Q: The target is a nuclear transport factor 2 family protein from Comamonadaceae.

Target sequence: MPTPHDLQPKVELDQVIRVFETLTESTIGELRTIYSADAHFADPFNAVQGIDAIEQVFRHMFATLEQPHFVVTGSVVQGEQTVLLWEFRFRFRAFRRQVDQSVPGASHLRHDTRGRITHHQDYWDAAHGLYQKMPLIGAVMRWLRRRVNG

Starting minibinder: SRAELEAILSEENLARIETPSDLIAVLERVDPLEDEMSPEMKIRLIRFIERALRRIIEHSGEPDDEIEEVIAELEFYRKFVEVELAQERRRAAQ

Folding the sequences together gives this model.
Amino acid sequence: MPTPHDLQPKVELDQVIRVFETLTESTIGELRTIYSADAHFADPFNAVQGIDAIEQVFRHMFATLEQPHFVVTGSVVQGEQTVLLWEFRFRFRAFRRQVDQSVPGASHLRHDTRGRITHHQDYWDAAHGLYQKMPLIGAVMRWLRRRVNG
Amino acid sequence: SRAELEAILSEENLARIETPSDLIAVLERVDPLEDEMSPEMKIRLIRFIERALRRIIEHSGEPDDEIEEVIAELEFYRKFVEVELAQERRRAAQ
């Protein structure tokens, strides 16, 4: 039998950053290596609890967008809290498919004594993101015209 | 004007949409107004487009994976606009 101190490996910040930066639709399951089972997650669109629900949030986002990925640009650690600064990059599948989009944001993380994330709050800079840069009506009309003519 | 935009995005005009050409005709009327839209009006526009696309699928009588993908992308974009509106309301309250 393993001793109590051998039951859970410690999660380091570098591992957390690596998992997020290398996350793809096929590797969503790797989130289980950095979260506690009953972790809380929230962003402007979601508020869920439990690693299964967290996995579904990320799976839905990655299924909707083309090549979504995070680029961590900085971190601040204080005690059991971490703030990650990042850019979320992706392309739309229908609109401006050849234009890389980038949305800056931050994650406020809390960790247990083994370093697993127990609380995760995302903040997205929507005003500096994508909506002011994309003429929606023109993009939708061009797509519709291609279907009619195509 | 706001009143003009609301008239174009009416339930009556939504109910007439059966084909992609029907939606294009509506969008041509709102296109010159896009730069003037508030976040509230953008949300209304996006919801109108989502609902119109669902009517186009219903009228065709066949599944359409491409339209479903566009609806999902519109939902993602609409959520960003909703976050902007919420942030603006918080700033105005300070």

A: All structures and binding outcomes here are computed predictions, not measurements.

Q: The binder's I24, in helix 3, rests against target L144 and R145. Would an I24L mutant lose grip?

A: No, its predicted grip stays about the same. Leucine keeps both contacts and adds target M141, so a similarly sized hydrophobic side chain seems to serve equally well. The edit is not kept.

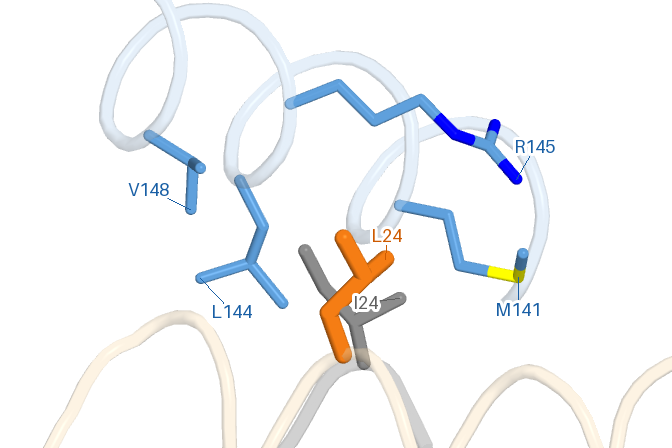
I24L, with the old side chain gray, the new one orange, and target M141, L144 and R145 blue. These views use one predicted model apiece and draw its polar contacts as dashes; the description keeps to bonds found in a majority of the models.

Q: L45, in binder helix 4, touches target I137. How does L45E affect affinity?

A: It has no discernible effect on predicted affinity. Glutamate still reaches I137, suggesting this contact does not require leucine. The parent sequence is unchanged.

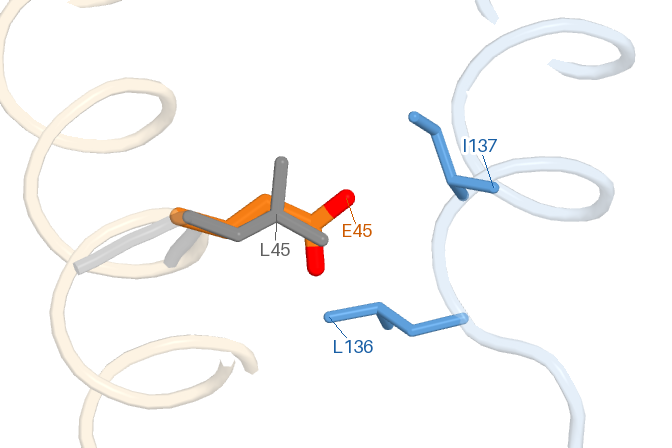
L45E beside target L136 and I137.

Q: Y77, in binder helix 5, meets target L130, Y131 and L136. Would I regret ordering Y77F?

A: Not really; modelled binding is similar, and the edit is not adopted. Phenylalanine trades target Y131 for M134, and the hydroxyl appears dispensable.

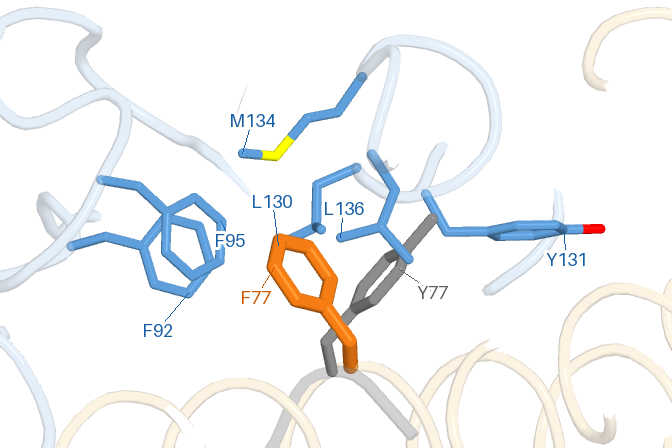
Y77F among target L130, Y131, M134 and L136.

Q: Could Y77M, replacing that same tyrosine, weaken the interaction?

A: Unlikely; it is predicted to strengthen it. Methionine lies against target F92, F95 and M134 instead, perhaps because a flexible chain fits this hydrophobic patch better than either ring. Binder P20, L74 and V81 also gain contacts. Y77M enters the parent sequence.

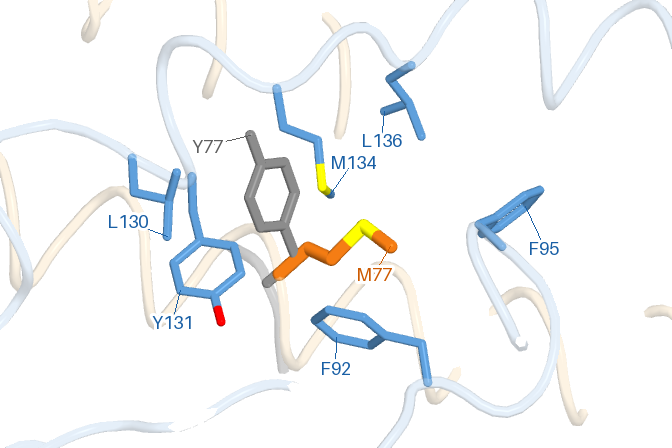
Y77M among target F92, F95, Y131 and M134.

Q: Binder P20, in helix 3, touches target V148. Summarise the consequence of P20E.

A: Reduced binding is predicted, so proline stays. Glutamate meets target L144 and forms a salt bridge with R147, but these may not repay losing V148 and the contact between binder L74 and target L136.

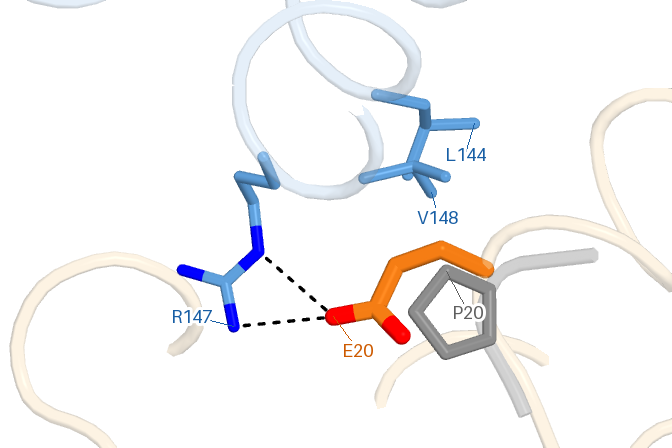
P20E near target L144, R147 and V148.

Q: Binder I24 touches target L144 and R145, while E66, in helix 5, hydrogen-bonds to target W143 and pairs with R147. Is I24V/E66M deleterious?

A: Yes, it is predicted to be, and both edits are dropped. Valine keeps its partners, but methionine only grazes W143 and R147, and binder L53 and Q87 also lose contacts. The missing polar bonds may matter, though neither edit is isolated.

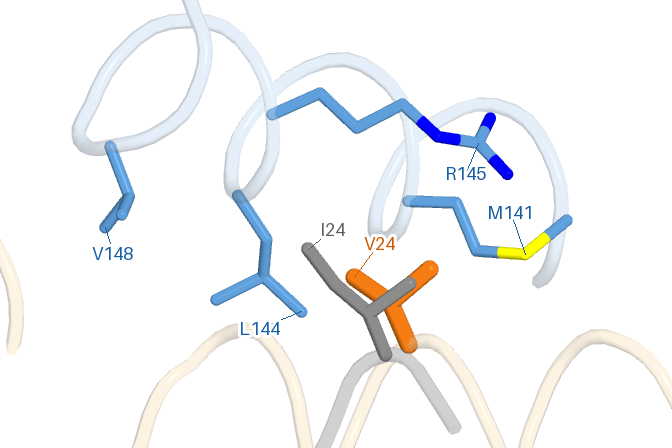
I24V near target L144 and R145.

Q: Binder Q87, in helix 5, hydrogen-bonds to the target backbone at W124 and A126. Would Q87I loosen the grip?

A: Yes, the modelled grip loosens. Isoleucine makes no lasting target contact, and its side chain cannot form those bonds, which probably explains the loss. Q87 stays.

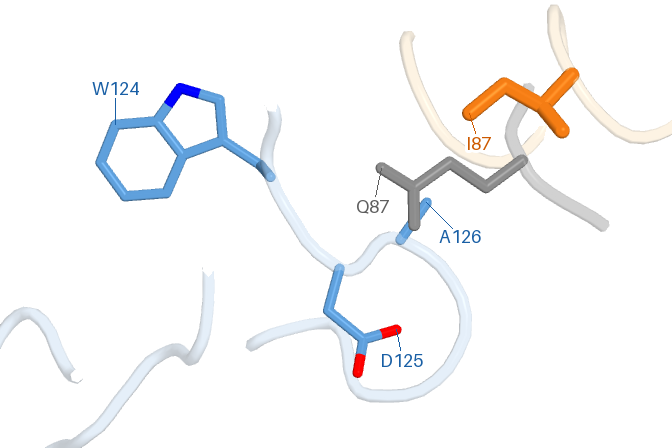
Q87I beside target W124, D125 and A126.

Q: Back at binder I24, against target L144 and R145, what does I24A do to affinity?

A: Predicted affinity decreases, so isoleucine stays. Alanine hardly reaches L144, and binder P20 loses target V148. Since leucine is tolerated, the position seems to need hydrophobic bulk.

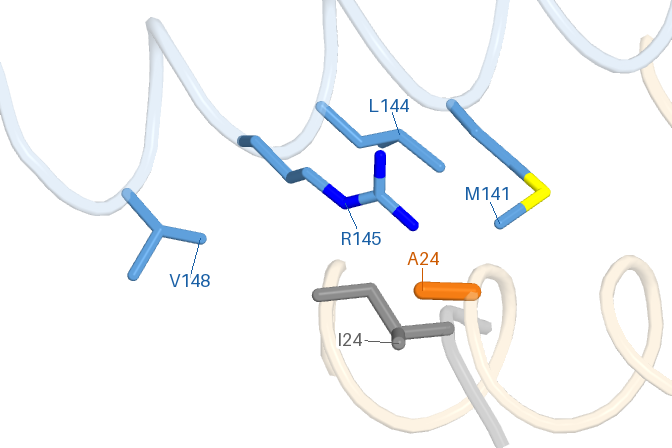
I24A near target L144, R145 and V148.

Q: In binder helix 5, I67 touches target W143 and R147, and E84 hydrogen-bonds to the backbone of target L130, Y131 and Q132. Is I67R/E84A an order I'd regret?

A: Probably; predicted binding gets much worse, and neither edit is kept. Arginine retains only W143, while alanine touches the target loop without bonding to it. Those lost bonds, or a positive charge near target R147, could be responsible.

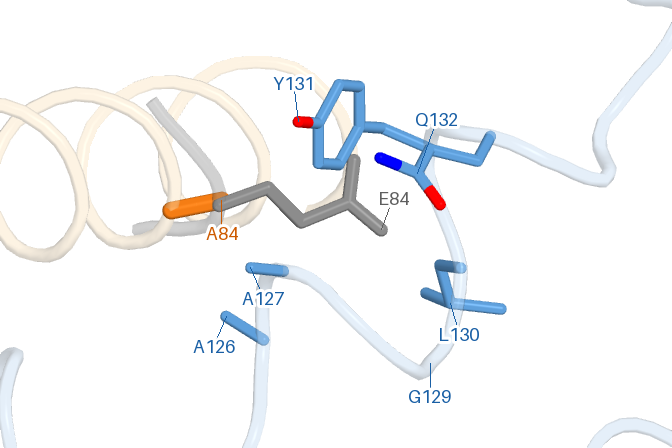
E84A beside target L130, Y131 and Q132.

Q: Binder P20 touches target V148, and V83, in helix 5, sits against target P44 and F45. Could P20E/V83L weaken the interaction?

A: Unlikely; it is expected to strengthen it. E20 again meets target L144 and R147, while L83 keeps valine's partners and adds target A126. Because P20E alone does worse, the gain points to V83L, plausibly through leucine's longer reach. Both edits join the parent sequence.

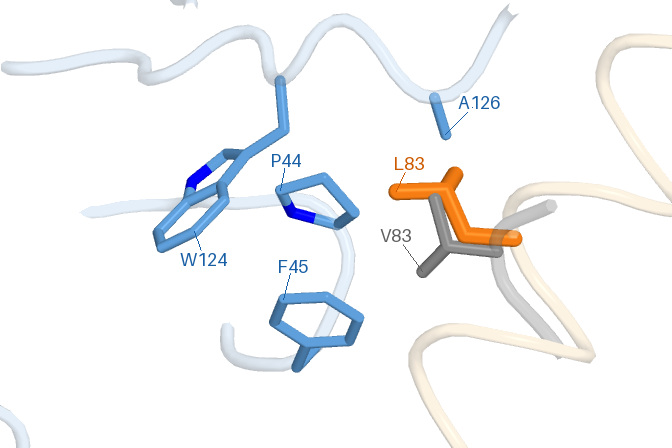
V83L among target P44, F45 and A126.

Q: Binder E34, in helix 3, hydrogen-bonds to the target backbone at L136 and I137; E73, in helix 5, does so at R93 and A94. Sum up E34A/E73F.

A: Greatly reduced binding is predicted, and the parent sequence stands. Alanine only brushes I137. Phenylalanine finds hydrophobic neighbours, including target F95, M134 and L136, but these apparently cannot offset the backbone bonds lost at both positions. Each edit's share is unknown.

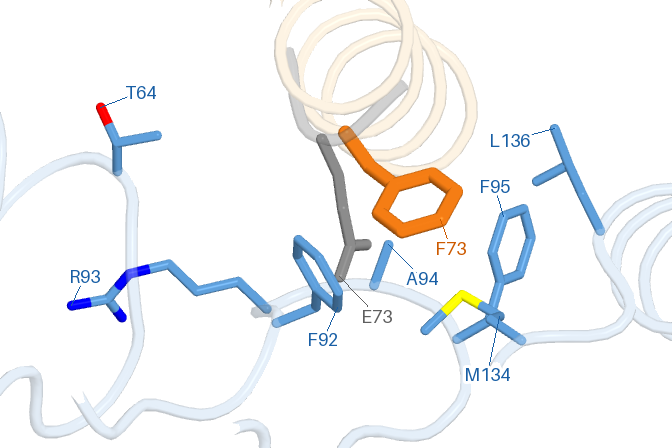
E73F among target F92, R93, A94 and F95.

Q: Binder L53, in helix 4, leans on target W143, and E84 bonds to the target backbone from L130 to Q132. Is L53K/E84M deleterious?

A: Yes, severely so in the prediction, and it is discarded. Lysine scarcely contacts target W143 and L144, and methionine just grazes target A126. Binder P39, K42 and I67 lose contacts too. Both poorer packing around W143 and the missing loop bonds may contribute.

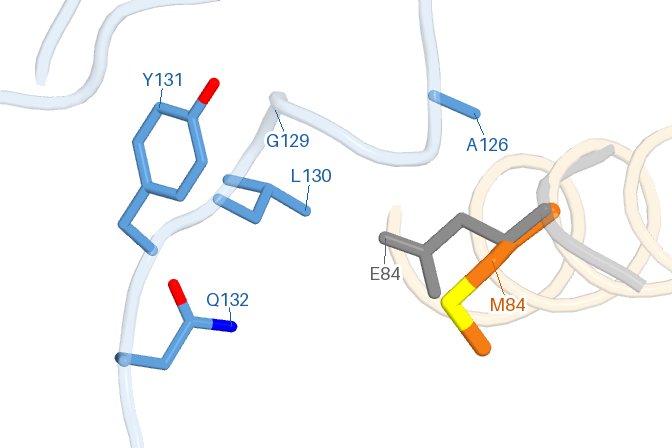
E84M near target A126, L130, Y131 and Q132.

Q: With those same starting contacts, would L53I/E84K lose grip?

A: Yes, its predicted grip loosens sharply, so it is not kept. No reliable bound arrangement emerges, leaving the new contacts unknown. Lysine may be a poor match for a loop that accommodates glutamate, but L53I could also matter.

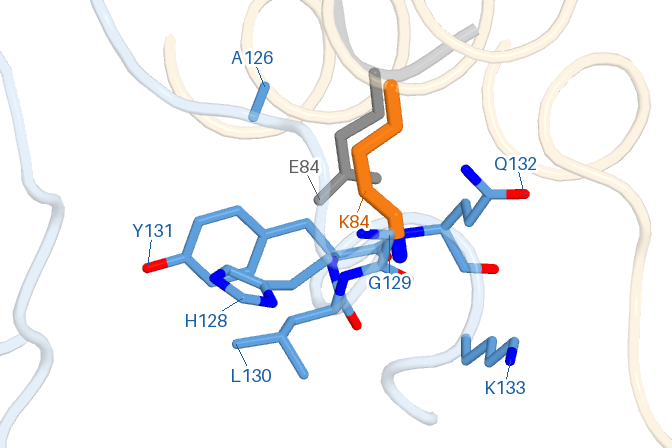
E84K, laid onto the parent sequence's pose, near target L130, Y131 and Q132.

Q: Binder I46, in helix 4, touches target L136, and F80, in helix 5, meets target V103, W124, A126 and Y131. Evaluate I46L/F80L.

A: Computed affinity increases, and both edits enter the parent sequence. L46 still touches L136, while L80 keeps only W124 and Y131. Binder E73 gains a bond to the backbone of target F95, and binder F76 reaches target W124. A smaller residue at 80 might let its neighbours settle closer, but neither edit can be credited alone.

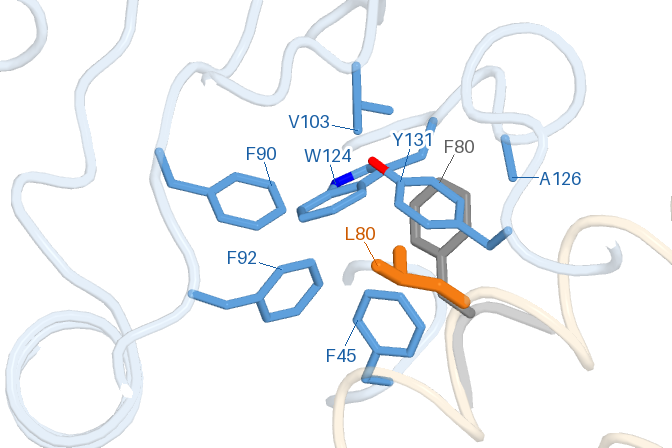
F80L among target V103, W124, A126 and Y131.

Q: Binder E66 bonds with target W143 and R147, and L80 touches target W124 and Y131. Would I regret E66Y/L80M?

A: Not really; predicted binding is about unchanged, and the parent sequence stays. Tyrosine only skims W143 and R147, while methionine adds target V103. A loss and a gain may cancel, or both may matter little.

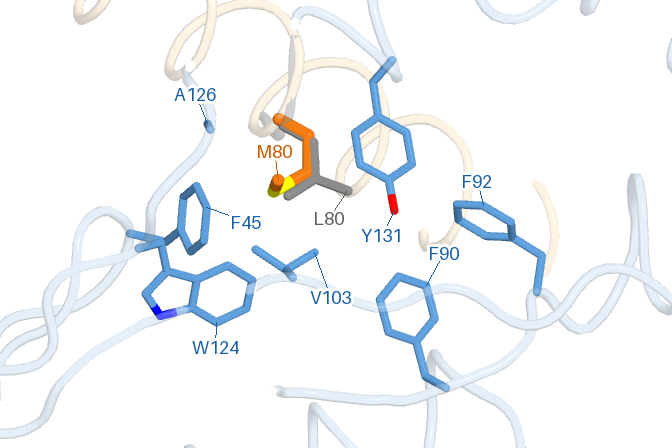
L80M among target V103, W124 and Y131.

Q: Binder I49, in helix 4, lightly touches target V140, and F76, in helix 5, nestles among target L65, F90, F92 and W124. Could I49R/F76H weaken the interaction?

A: Yes, it is predicted to weaken it greatly, and neither edit is kept. Arginine bonds to the target backbone at P135 and L136, while binder E34 loses its bonds to that stretch. Histidine meets target M61 and L65 but leaves the aromatic cluster. Either disruption could explain the decline.

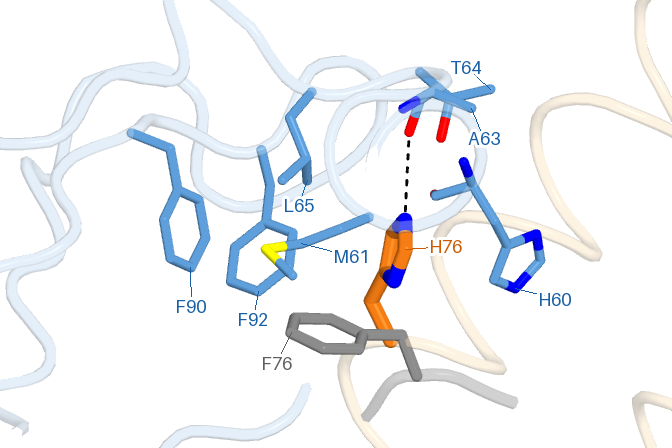
F76H near target M61, L65, F90 and F92.

Q: Which design is best overall?

A: The one carrying P20E/I46L/Y77M/F80L/V83L, which is predicted to bind far better than the start and has a confidently modelled interface.

Final sequence: SRAELEAILSEENLARIETESDLIAVLERVDPLEDEMSPEMKIRLLRFIERALRRIIEHSGEPDDEIEEVIAELEFMRKLVELELAQERRRAAQ

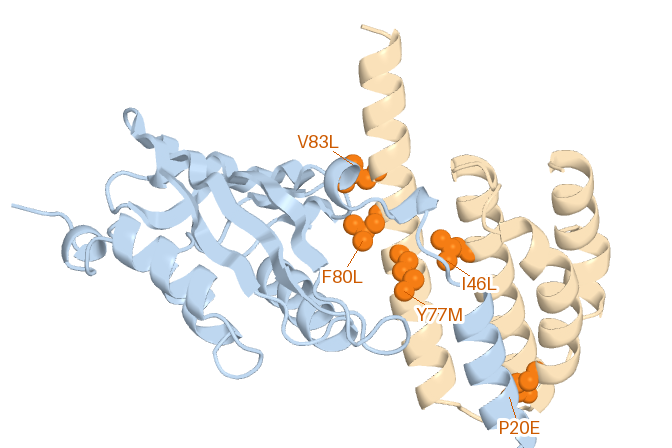
The final complex, with the target pale blue, the binder pale orange and side chains differing from the start as orange spheres.

Q: What does this target want from a binder?

A: The predictions favor a broad hydrophobic face secured by hydrogen bonds to the target's backbone. On the binder, that means isoleucine or leucine at 24 against target L144, L53 and I67 against target W143, and F76 among the target's aromatic rings. Methionine is preferred to an aromatic at 77, and leucine to valine at 83; leucines at 46 and 80 help as a pair.

The backbone bonds come chiefly from binder E34, E73, E84 and Q87, though only Q87 is edited alone. The predictions argue against making these residues nonpolar or shrinking 24 to alanine. Mutants with a positive charge at 49, 53, 67 or 84 also fare much worse, always alongside a second edit. Added contacts are not enough in themselves: the favored edits adjust the packing while largely preserving the backbone bonds.